# Antibody mutations against a Clostridium DUF2922 protein

The target is a DUF2922 family protein from Clostridium. Its site is a patch of β-strands and a short connecting loop, faced here by an antibody Fv.

Target sequence: MSKTLVMNFLTDQGRRASIRFKEVKDTIDDLTIVSVMDTIIEKNIFGTSSGELKVKDSAQIIDTAVQEVTI

Starting VH and VL sequences: VH: QVQLVQSGAEVKKPGASVKVSCKASGYTSTFAGMNWMRQAPGQGLEWMGWIFLYTRTPTYADKFQGRVTFTLDTSISTAYMELSRLRSDDTAVYYCARQNLGYSADQRFYWGQGTLVTVSS VL: DVVMTQSPLSLPVTLGQPASISCRSSQSLLDSYGDLFLHWYLQKPGQSPQLLIYLASKRASGVPDRFSGSGSGTDFTLKISRVEAEDVGVYYCMQDAEVPLTFGQGTKLEIK

Backbone model:
């Protein structure tokens, strides 16, 4: 079972930008995610060709489960 | 639903400037871009640029860089496009178009009714 | 700049018959989420453009289900299963994957 954190932003120019962290802890909570996103904006270390990250748009945890099929 | 109402038609001489207004009404979010497009008579659509309403940061298409300015007056929910040093080939219908932004947005553009700008001597 | 090429540019169609419009982009319109940033608009005579299909395949609210969109990467198709008189106008594809936003040349649909 694998969890990927997806954090979605808008740049100062209004373009979409996304940052993904794979293999996050099962216990990560919403407040931690928001704090990480705020830090990413504040530190301005993930610049894009479409500008600087400015707005927190949304975030998702993608949880992938595999069901084995007997052949 | 967002409605956009633009200012009326204008006739200008070459070398003049024109300022088109676009007033938004209805539910609106600052996480949107106000686009400006134009359509010359009998021609297709051309993107002139946009302004991100939250940051008020404009982006201009290269063709118009240096001649066009986008501004906002948020107190009256109005966006403006000013095009300077007009030429006869700037004759077109000018549209504002608002797009909600973000990953969950439906990406719909809400268009104004258009403003005919005629440049003739 | 991403170049959008539509075909055909003129499309005479018999009322009640299907129609198909092609749009090709000079580079992929796929984002990292798997969304295709290609949209279809109809400009009826004397009107502003109105959205038909967004993200290549999603119908906008109020658009009849005879309109459908499909595509992958750089090749996109708008289909009308049965053309009606109200479908007359110019159809544009538009990409917003990259700045500047760019439009196809337009396809004029007429009832013959």
């Amino acid at each position: 079972m694998s969890k990927t954190l997806v954090m979605n932003f808008l740049t100062d120019q209004g373009r979409r930008a996304s940052i993904r962290f794979k293999e996050v802890k099962d216990t990560i909570d919403d407040l931690t995610i928001v704090s990480v996103m705020d830090t990413i904006i504040e530190k301005n270390i993930f610049g894009t060709s479409s500008g600087e990250l400015k707005v927190k748009d949304s975030a998702q945890i993608i949880d992938t489960a595999v069901q084995e099929v007997t052949i | 639903q967002v409605q956009l109402v633009q200012s009326g038609a204008e006739v200008k001489k070459p070398g003049a400037s024109v300022k088109v207004s676009c007033k938004a009404s209805g539910y609106t979010s600052t996480f949107a871009g106000m686009n400006w497009m134009r359509q010359a008579p009998g021609q297709g659509l051309e993107w002139m640029g946009w302004i991100f309403l939250y940051t008020r940061t404009p982006t201009y298409a290269d063709k118009f860089q240096g001649r066009v300015t986008f501004t906002l007056d948020t107190s009256i929910s109005t966006a403006y496009m000013e095009l300077s040093r007009l030429r006869s080939d700037d004759t077109a219908v000018y549209y504002c178009a608002r797009q909600n932004l973000g990953y969950s947005a439906d990406q719909r553009f809400y268009w104004g009714q258009g403003t005919l700008v005629t440049v003739s001597s | 700049d991403v170049v959008m090429t539509q075909s055909p540019l003129s499309l005479p169609v018999t009322l009640g018959q299907p129609a198909s419009i092609s749009c090709r982009s000079s580079q992929s319109l796929l984002d990292s989420y798997g969304d295709l940033f290609l949209h279809w608009y109809l400009q009826k005579p004397g009107q502003s453009p109105q959205l038909l299909i967004y993200l290549a395949s999603k119908r906008a609210s109020g658009v009849p289900d005879r309109f459908s969109g499909s595509g992958s990467g750089t090749d996109f198709t708008l289909k009308i299963s049965r053309v009606e008189a109200e479908d007359v106008g110019v159809y544009y594809c538009m990409q917003d994957a990259e700045v500047p936003l760019t439009f196809g040349q337009g396809t004029k649909l007429e009832i013959k």

Numbering runs sequentially along each chain. None of these antibodies has been made or tested, so all structures and outcomes are computed predictions. Each round mutates the running best, initially the starting design.

## Round 1: VH phenylalanine 52 to tryptophan

Q: Is this mutation predicted to be favourable for binding?

A: No, unfavourable. In CDR-H2, Phe52 lies against target Leu10, Asp12, Gln13, Gly14 and Val55. Tryptophan yields no reliable bound structure, perhaps because its larger ring crowds this spot.

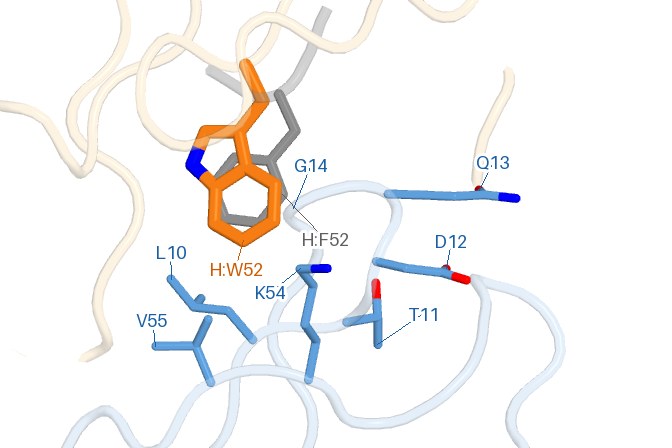
VH Phe52 (gray) to tryptophan (orange), with target residues in blue, including Leu10, Gly14 and Val55. Throughout, dashed lines are the polar contacts of just the one model drawn; the text counts only contacts that most of the models share.

## Round 2: VL alanine 97 to serine

Q: Would I regret ordering this variant?

A: Not really; predicted binding is about unchanged. The backbone of Ala97 hydrogen-bonds to target Arg15, which serine only brushes, so that bond seems to matter little. Alanine stays.

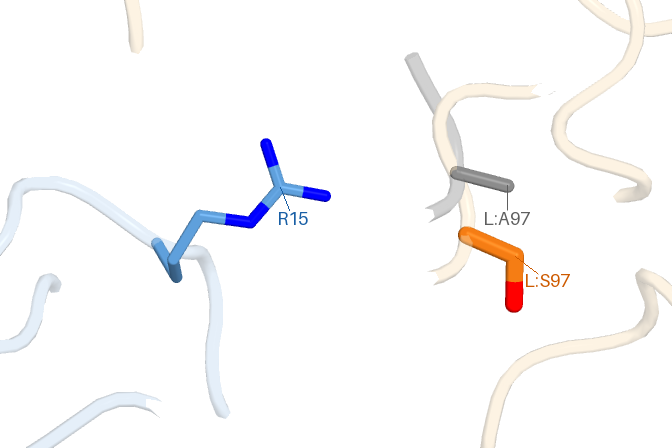
VL Ala97 to serine, beside target Arg15.

## Round 3: VH phenylalanine 52 to tyrosine

Q: If you tried tyrosine here, what would you anticipate?

A: A predicted decline. Tyrosine adds just a hydroxyl, yet the antibody's placement becomes uncertain. The snug fit against target Leu10 and the loop may leave no room for it.

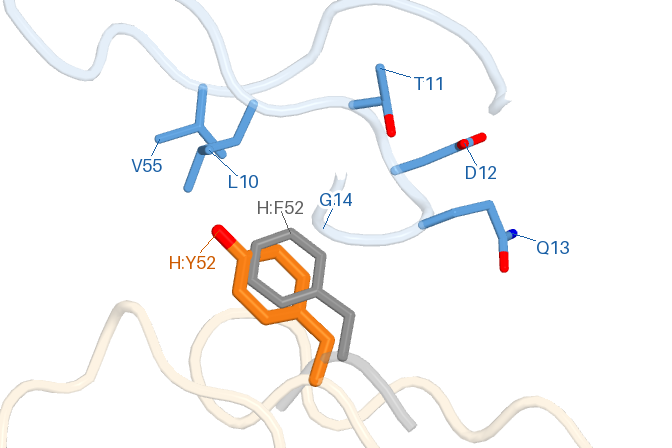
VH Phe52 to tyrosine, with target Leu10 through Gly14 and Val55.

## Round 4: VH tryptophan 50 to threonine

Q: Could this mutation give a tighter hold?

A: No, the modelled hold is looser. Trp50 hydrogen-bonds to the target's Gln13 backbone and covers Gly14 and Arg15. Threonine, probably too short for either job, gives no dependable complex.

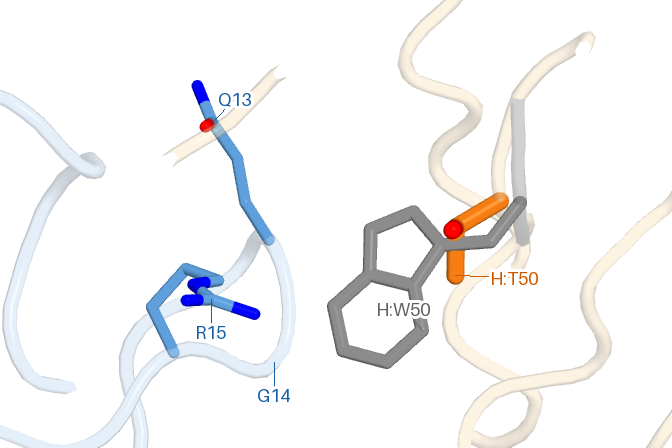
VH Trp50 to threonine, overlaid on the earlier pose, with target Gln13, Gly14 and Arg15.

## Round 5: VH glycine 102 to leucine

Q: Is the leucine variant predicted to be the better binder?

A: No, predicted worse. Gly102 in CDR-H3 grazes target Leu10, Arg16 and Asp57. Leucine's contacts cannot be assigned with confidence; it may crowd the surface or disfavour a bend that glycine allows.

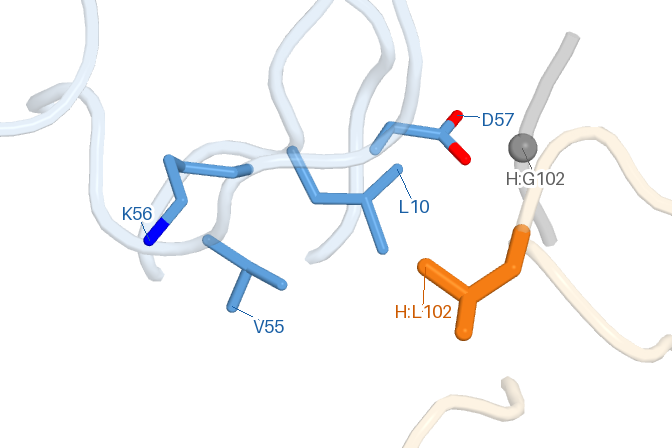
VH Gly102 to leucine, near target Leu10, Val55, Lys56 and Asp57.

## Round 6: VL aspartate 31 to isoleucine

Q: Could you say whether this change favours binding?

A: It is predicted to be neutral. Isoleucine gives up a salt bridge to target Arg16 and makes no lasting contact, while VL Tyr33 loses its hydrogen bond to target Gln60. VL Asp35, also paired with that arginine, may cushion the loss. Aspartate stays.

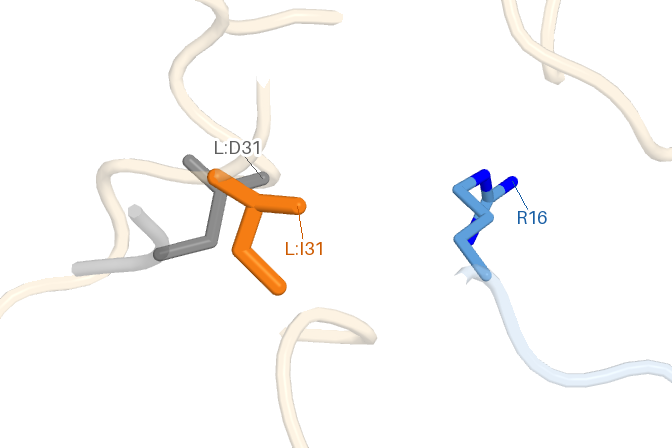
VL Asp31 to isoleucine, beside target Arg16.

## Round 7: VH phenylalanine 52 to lysine

Q: Is this a mutation I'd regret ordering?

A: Probably; computed binding gets far worse, and no credible pose emerges. A flexible, charged chain presumably cannot replace the ring against nonpolar target Leu10 and Val55.

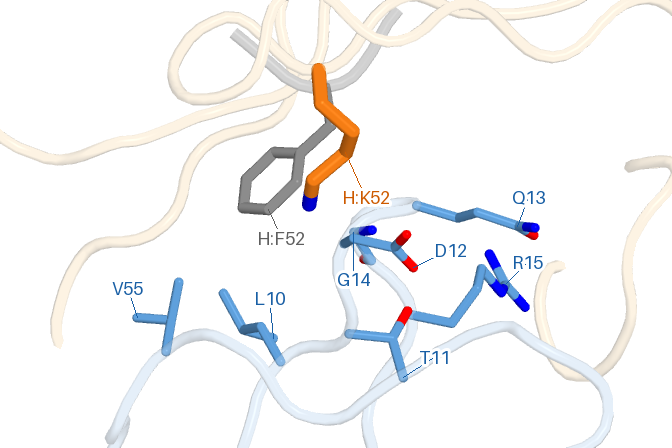
VH Phe52 to lysine, overlaid on the earlier pose, with target Leu10 through Arg15 and Val55.

## Round 8: VH threonine 55 to serine

Q: What would you anticipate from serine here?

A: A decline in predicted binding. Thr55 rests against target Asp12 and hydrogen-bonds to its backbone. Serine keeps the hydroxyl but leaves the pose uncertain, suggesting that threonine's methyl adds packing or orients the bond.

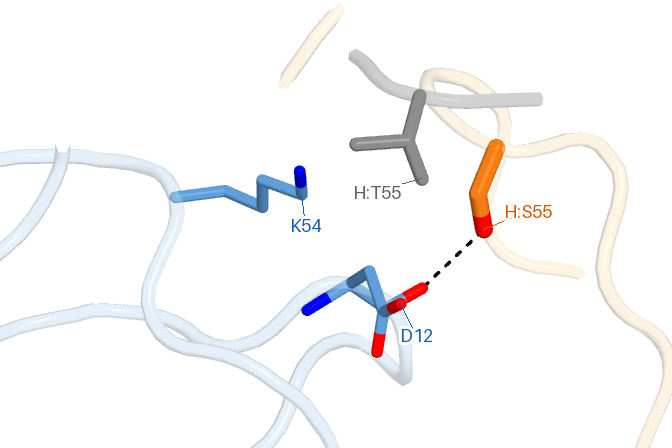
VH Thr55 to serine, near target Asp12 and Lys54.

## Round 9: VH glycine 33 to asparagine

Q: Could asparagine tighten the antibody's hold?

A: Yes, a tighter hold is predicted. Gly33 in CDR-H1 has no stable target contact, whereas asparagine's amide hydrogen-bonds to the target's Gly14 backbone, a plausible source of the gain.

CDR-H3 contacts shift too. VH Gln107 gains a hydrogen bond to target Arg16. VH Tyr103 now leans on target Gln60, giving up its packing with Asn8 and Arg16 and its bond to the Ala17 backbone. This variant becomes the running best.

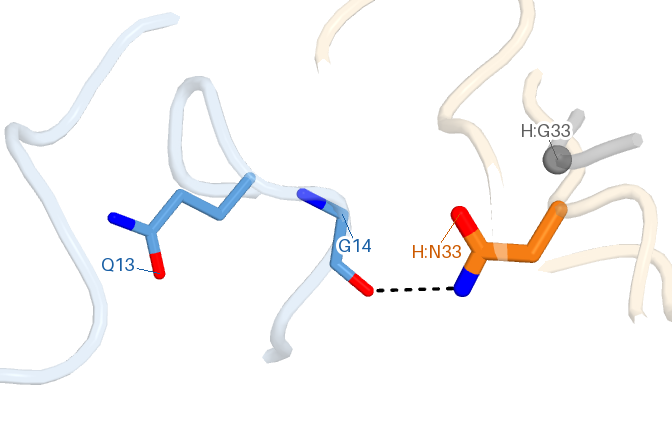
VH Gly33 to asparagine, with target Gln13 and Gly14.

## Round 10: VH threonine 55 to histidine

Q: Is the histidine variant predicted to bind better?

A: No, far worse. No trustworthy complex is found. A bulky ring probably cannot reproduce threonine's close fit and hydrogen bond at target Asp12.

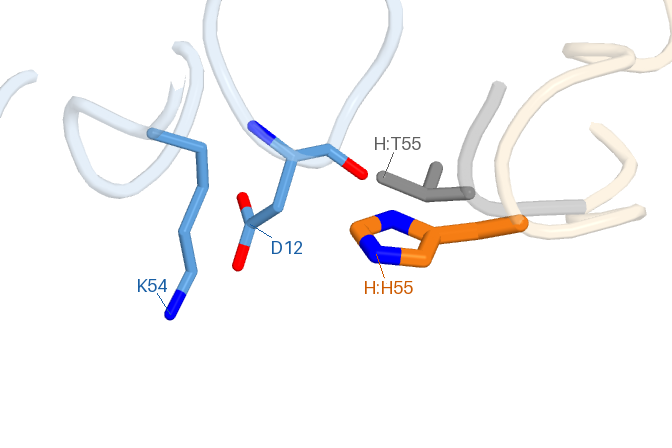
VH Thr55 to histidine, near target Asp12 and Lys54.

## Round 11: VH threonine 57 to serine

Q: Would you call this mutation favourable?

A: Neither favourable nor harmful, by prediction. Serine only skims target Asp12, losing threonine's hydrogen bond to that backbone and its packing against Gln13. A new bond from VL Ser32 to target Ser18 may compensate. The running best keeps threonine.

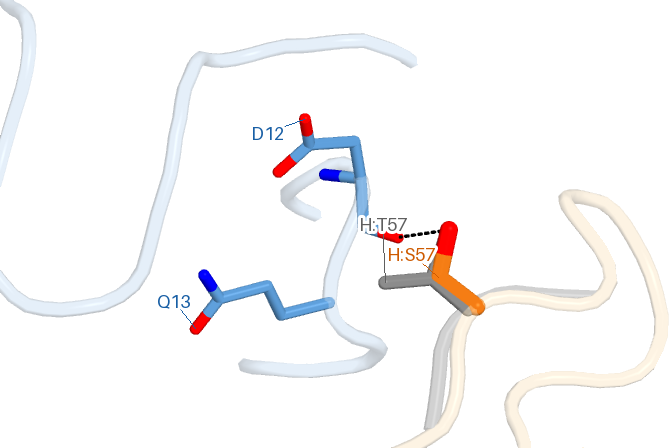
VH Thr57 to serine, beside target Asp12 and Gln13.

## Round 12: VH tyrosine 103 to lysine

Q: Would I regret ordering lysine here?

A: No, it improves predicted binding. Lysine keeps the backbone hydrogen bond to target Asp57 and drops the ring's contact with Gln60. Its positive charge may suit that aspartate, although no salt bridge appears between them.

Elsewhere, VL Asp31 regains its salt bridge to target Arg16, and VL Ser32 hydrogen-bonds to target Ser18 and the Arg16 backbone. Bonds from VH Gln107 to target Arg16 and from VL Tyr33 to target Asn8 disappear. The benefit may thus be partly indirect. Lys103 joins Asn33 in the running best.

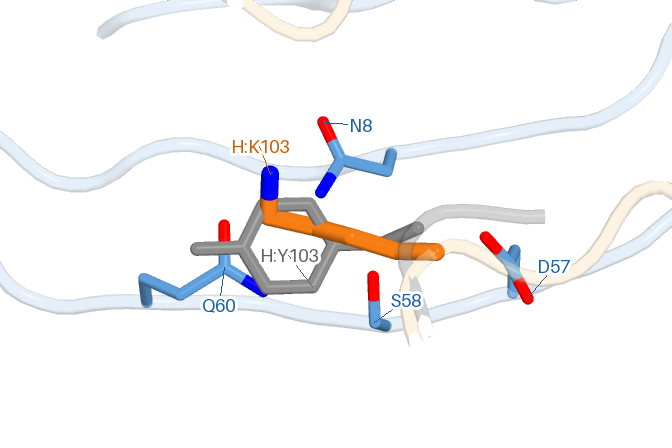
VH Tyr103 to lysine, with target Asn8, Asp57, Ser58 and Gln60.

## Round 13: VH leucine 101 to threonine

Q: What outcome would you expect from this mutation?

A: Essentially no predicted change. Threonine still touches target Leu10 but trades packing against Gly14 for a hydrogen bond to Asp57. Among other shifts, VH Gly102 takes over Lys103's backbone bond to target Asp57, and VH Phe31 loses its packing with target Leu10. Gains and losses apparently cancel, and leucine stays.

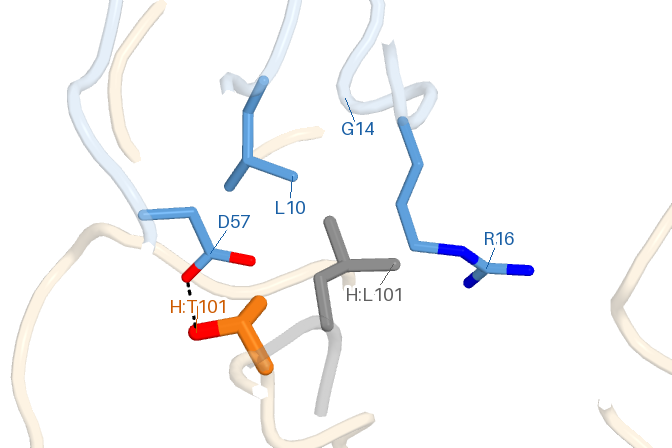
VH Leu101 to threonine, with target Leu10, Gly14, Arg16 and Asp57.

## Round 14: VH asparagine 33 to glutamine

Q: Could glutamine give a tighter hold?

A: No, the computed hold is far looser, with no convincing bound arrangement. Asparagine already reaches the target's Gly14 backbone, so an extra methylene may push the amide too far.

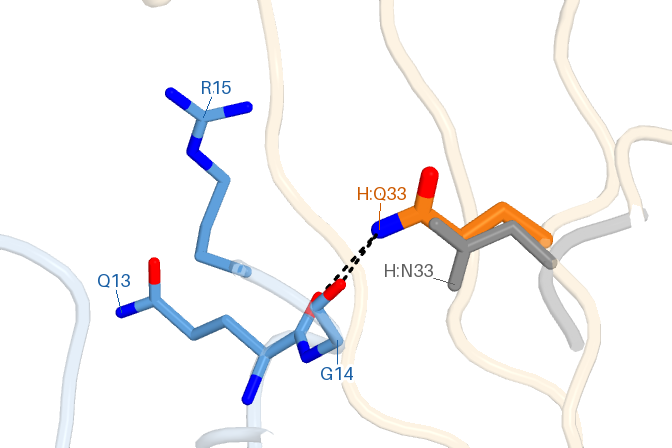
VH Asn33 to glutamine, near target Gln13, Gly14 and Arg15.

## Round 15: VL phenylalanine 37 to glutamate

Q: Is the glutamate variant predicted to be the better binder?

A: Yes, predicted better. Phe37 lies against target Arg16, whereas glutamate forms a salt bridge with it. That arginine also gains hydrogen bonds to the backbones of VH Leu101 and Gly102. These additions seem to outweigh its lost salt bridge and backbone bond with VL Asp96, and its new closeness to positively charged VH Arg108. Glu37 is carried forward.

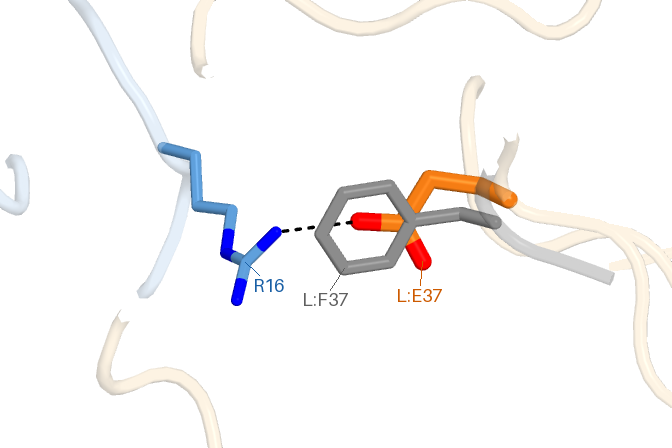
VL Phe37 to glutamate, beside target Arg16.

## Round 16: VH threonine 57 to valine

Q: Could you say whether valine is favourable here?

A: The prediction is neutral. Valine has threonine's shape without its hydroxyl, so it loses the bond to the target's Asp12 backbone and only grazes Asp12 and Gln13. As with serine, that bond appears dispensable. Threonine stays.

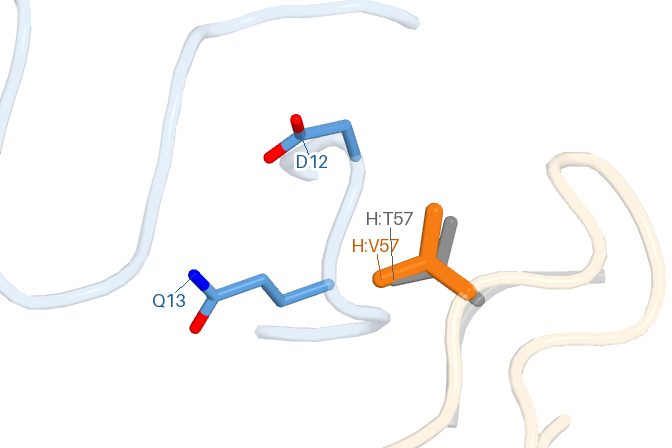
VH Thr57 to valine, beside target Asp12 and Gln13.

## The overall best design

The best design combines VH glycine 33 to asparagine, VH tyrosine 103 to lysine and VL phenylalanine 37 to glutamate. Its predicted binding ranks far above the start, and its interface is modelled with confidence.

Final sequences: VH: QVQLVQSGAEVKKPGASVKVSCKASGYTSTFANMNWMRQAPGQGLEWMGWIFLYTRTPTYADKFQGRVTFTLDTSISTAYMELSRLRSDDTAVYYCARQNLGKSADQRFYWGQGTLVTVSS VL: DVVMTQSPLSLPVTLGQPASISCRSSQSLLDSYGDLELHWYLQKPGQSPQLLIYLASKRASGVPDRFSGSGSGTDFTLKISRVEAEDVGVYYCMQDAEVPLTFGQGTKLEIK

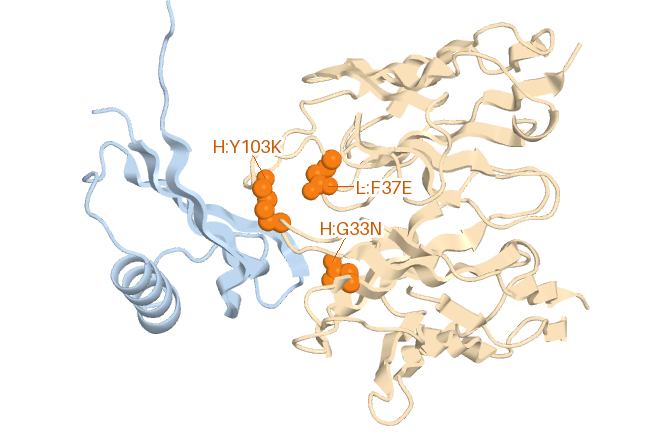
The whole complex, with the target pale blue, the antibody pale orange and side chains that differ from the start as orange spheres.

## What this target wants

Around the target's Leu10 to Gly14 stretch, the predictions favour closely sized VH side chains: tryptophan at 50 and phenylalanine at 52 for packing, with asparagine at 33 and threonine at 55 bonding to the target's backbone. They also favour glycine over leucine at VH 102, and lysine over tyrosine at VH 103, near target Asp57.

For target Arg16, they favour acidic partners, with VL Glu37 joining Asp31 and Asp35. VL 31 and 97 and VH 57 and 101 tolerate the substitutions tried.

The changes they most disfavour are lysine at VH 52, histidine at VH 55 and glutamine at VH 33. At these three positions, even a conservative swap weakens predicted binding.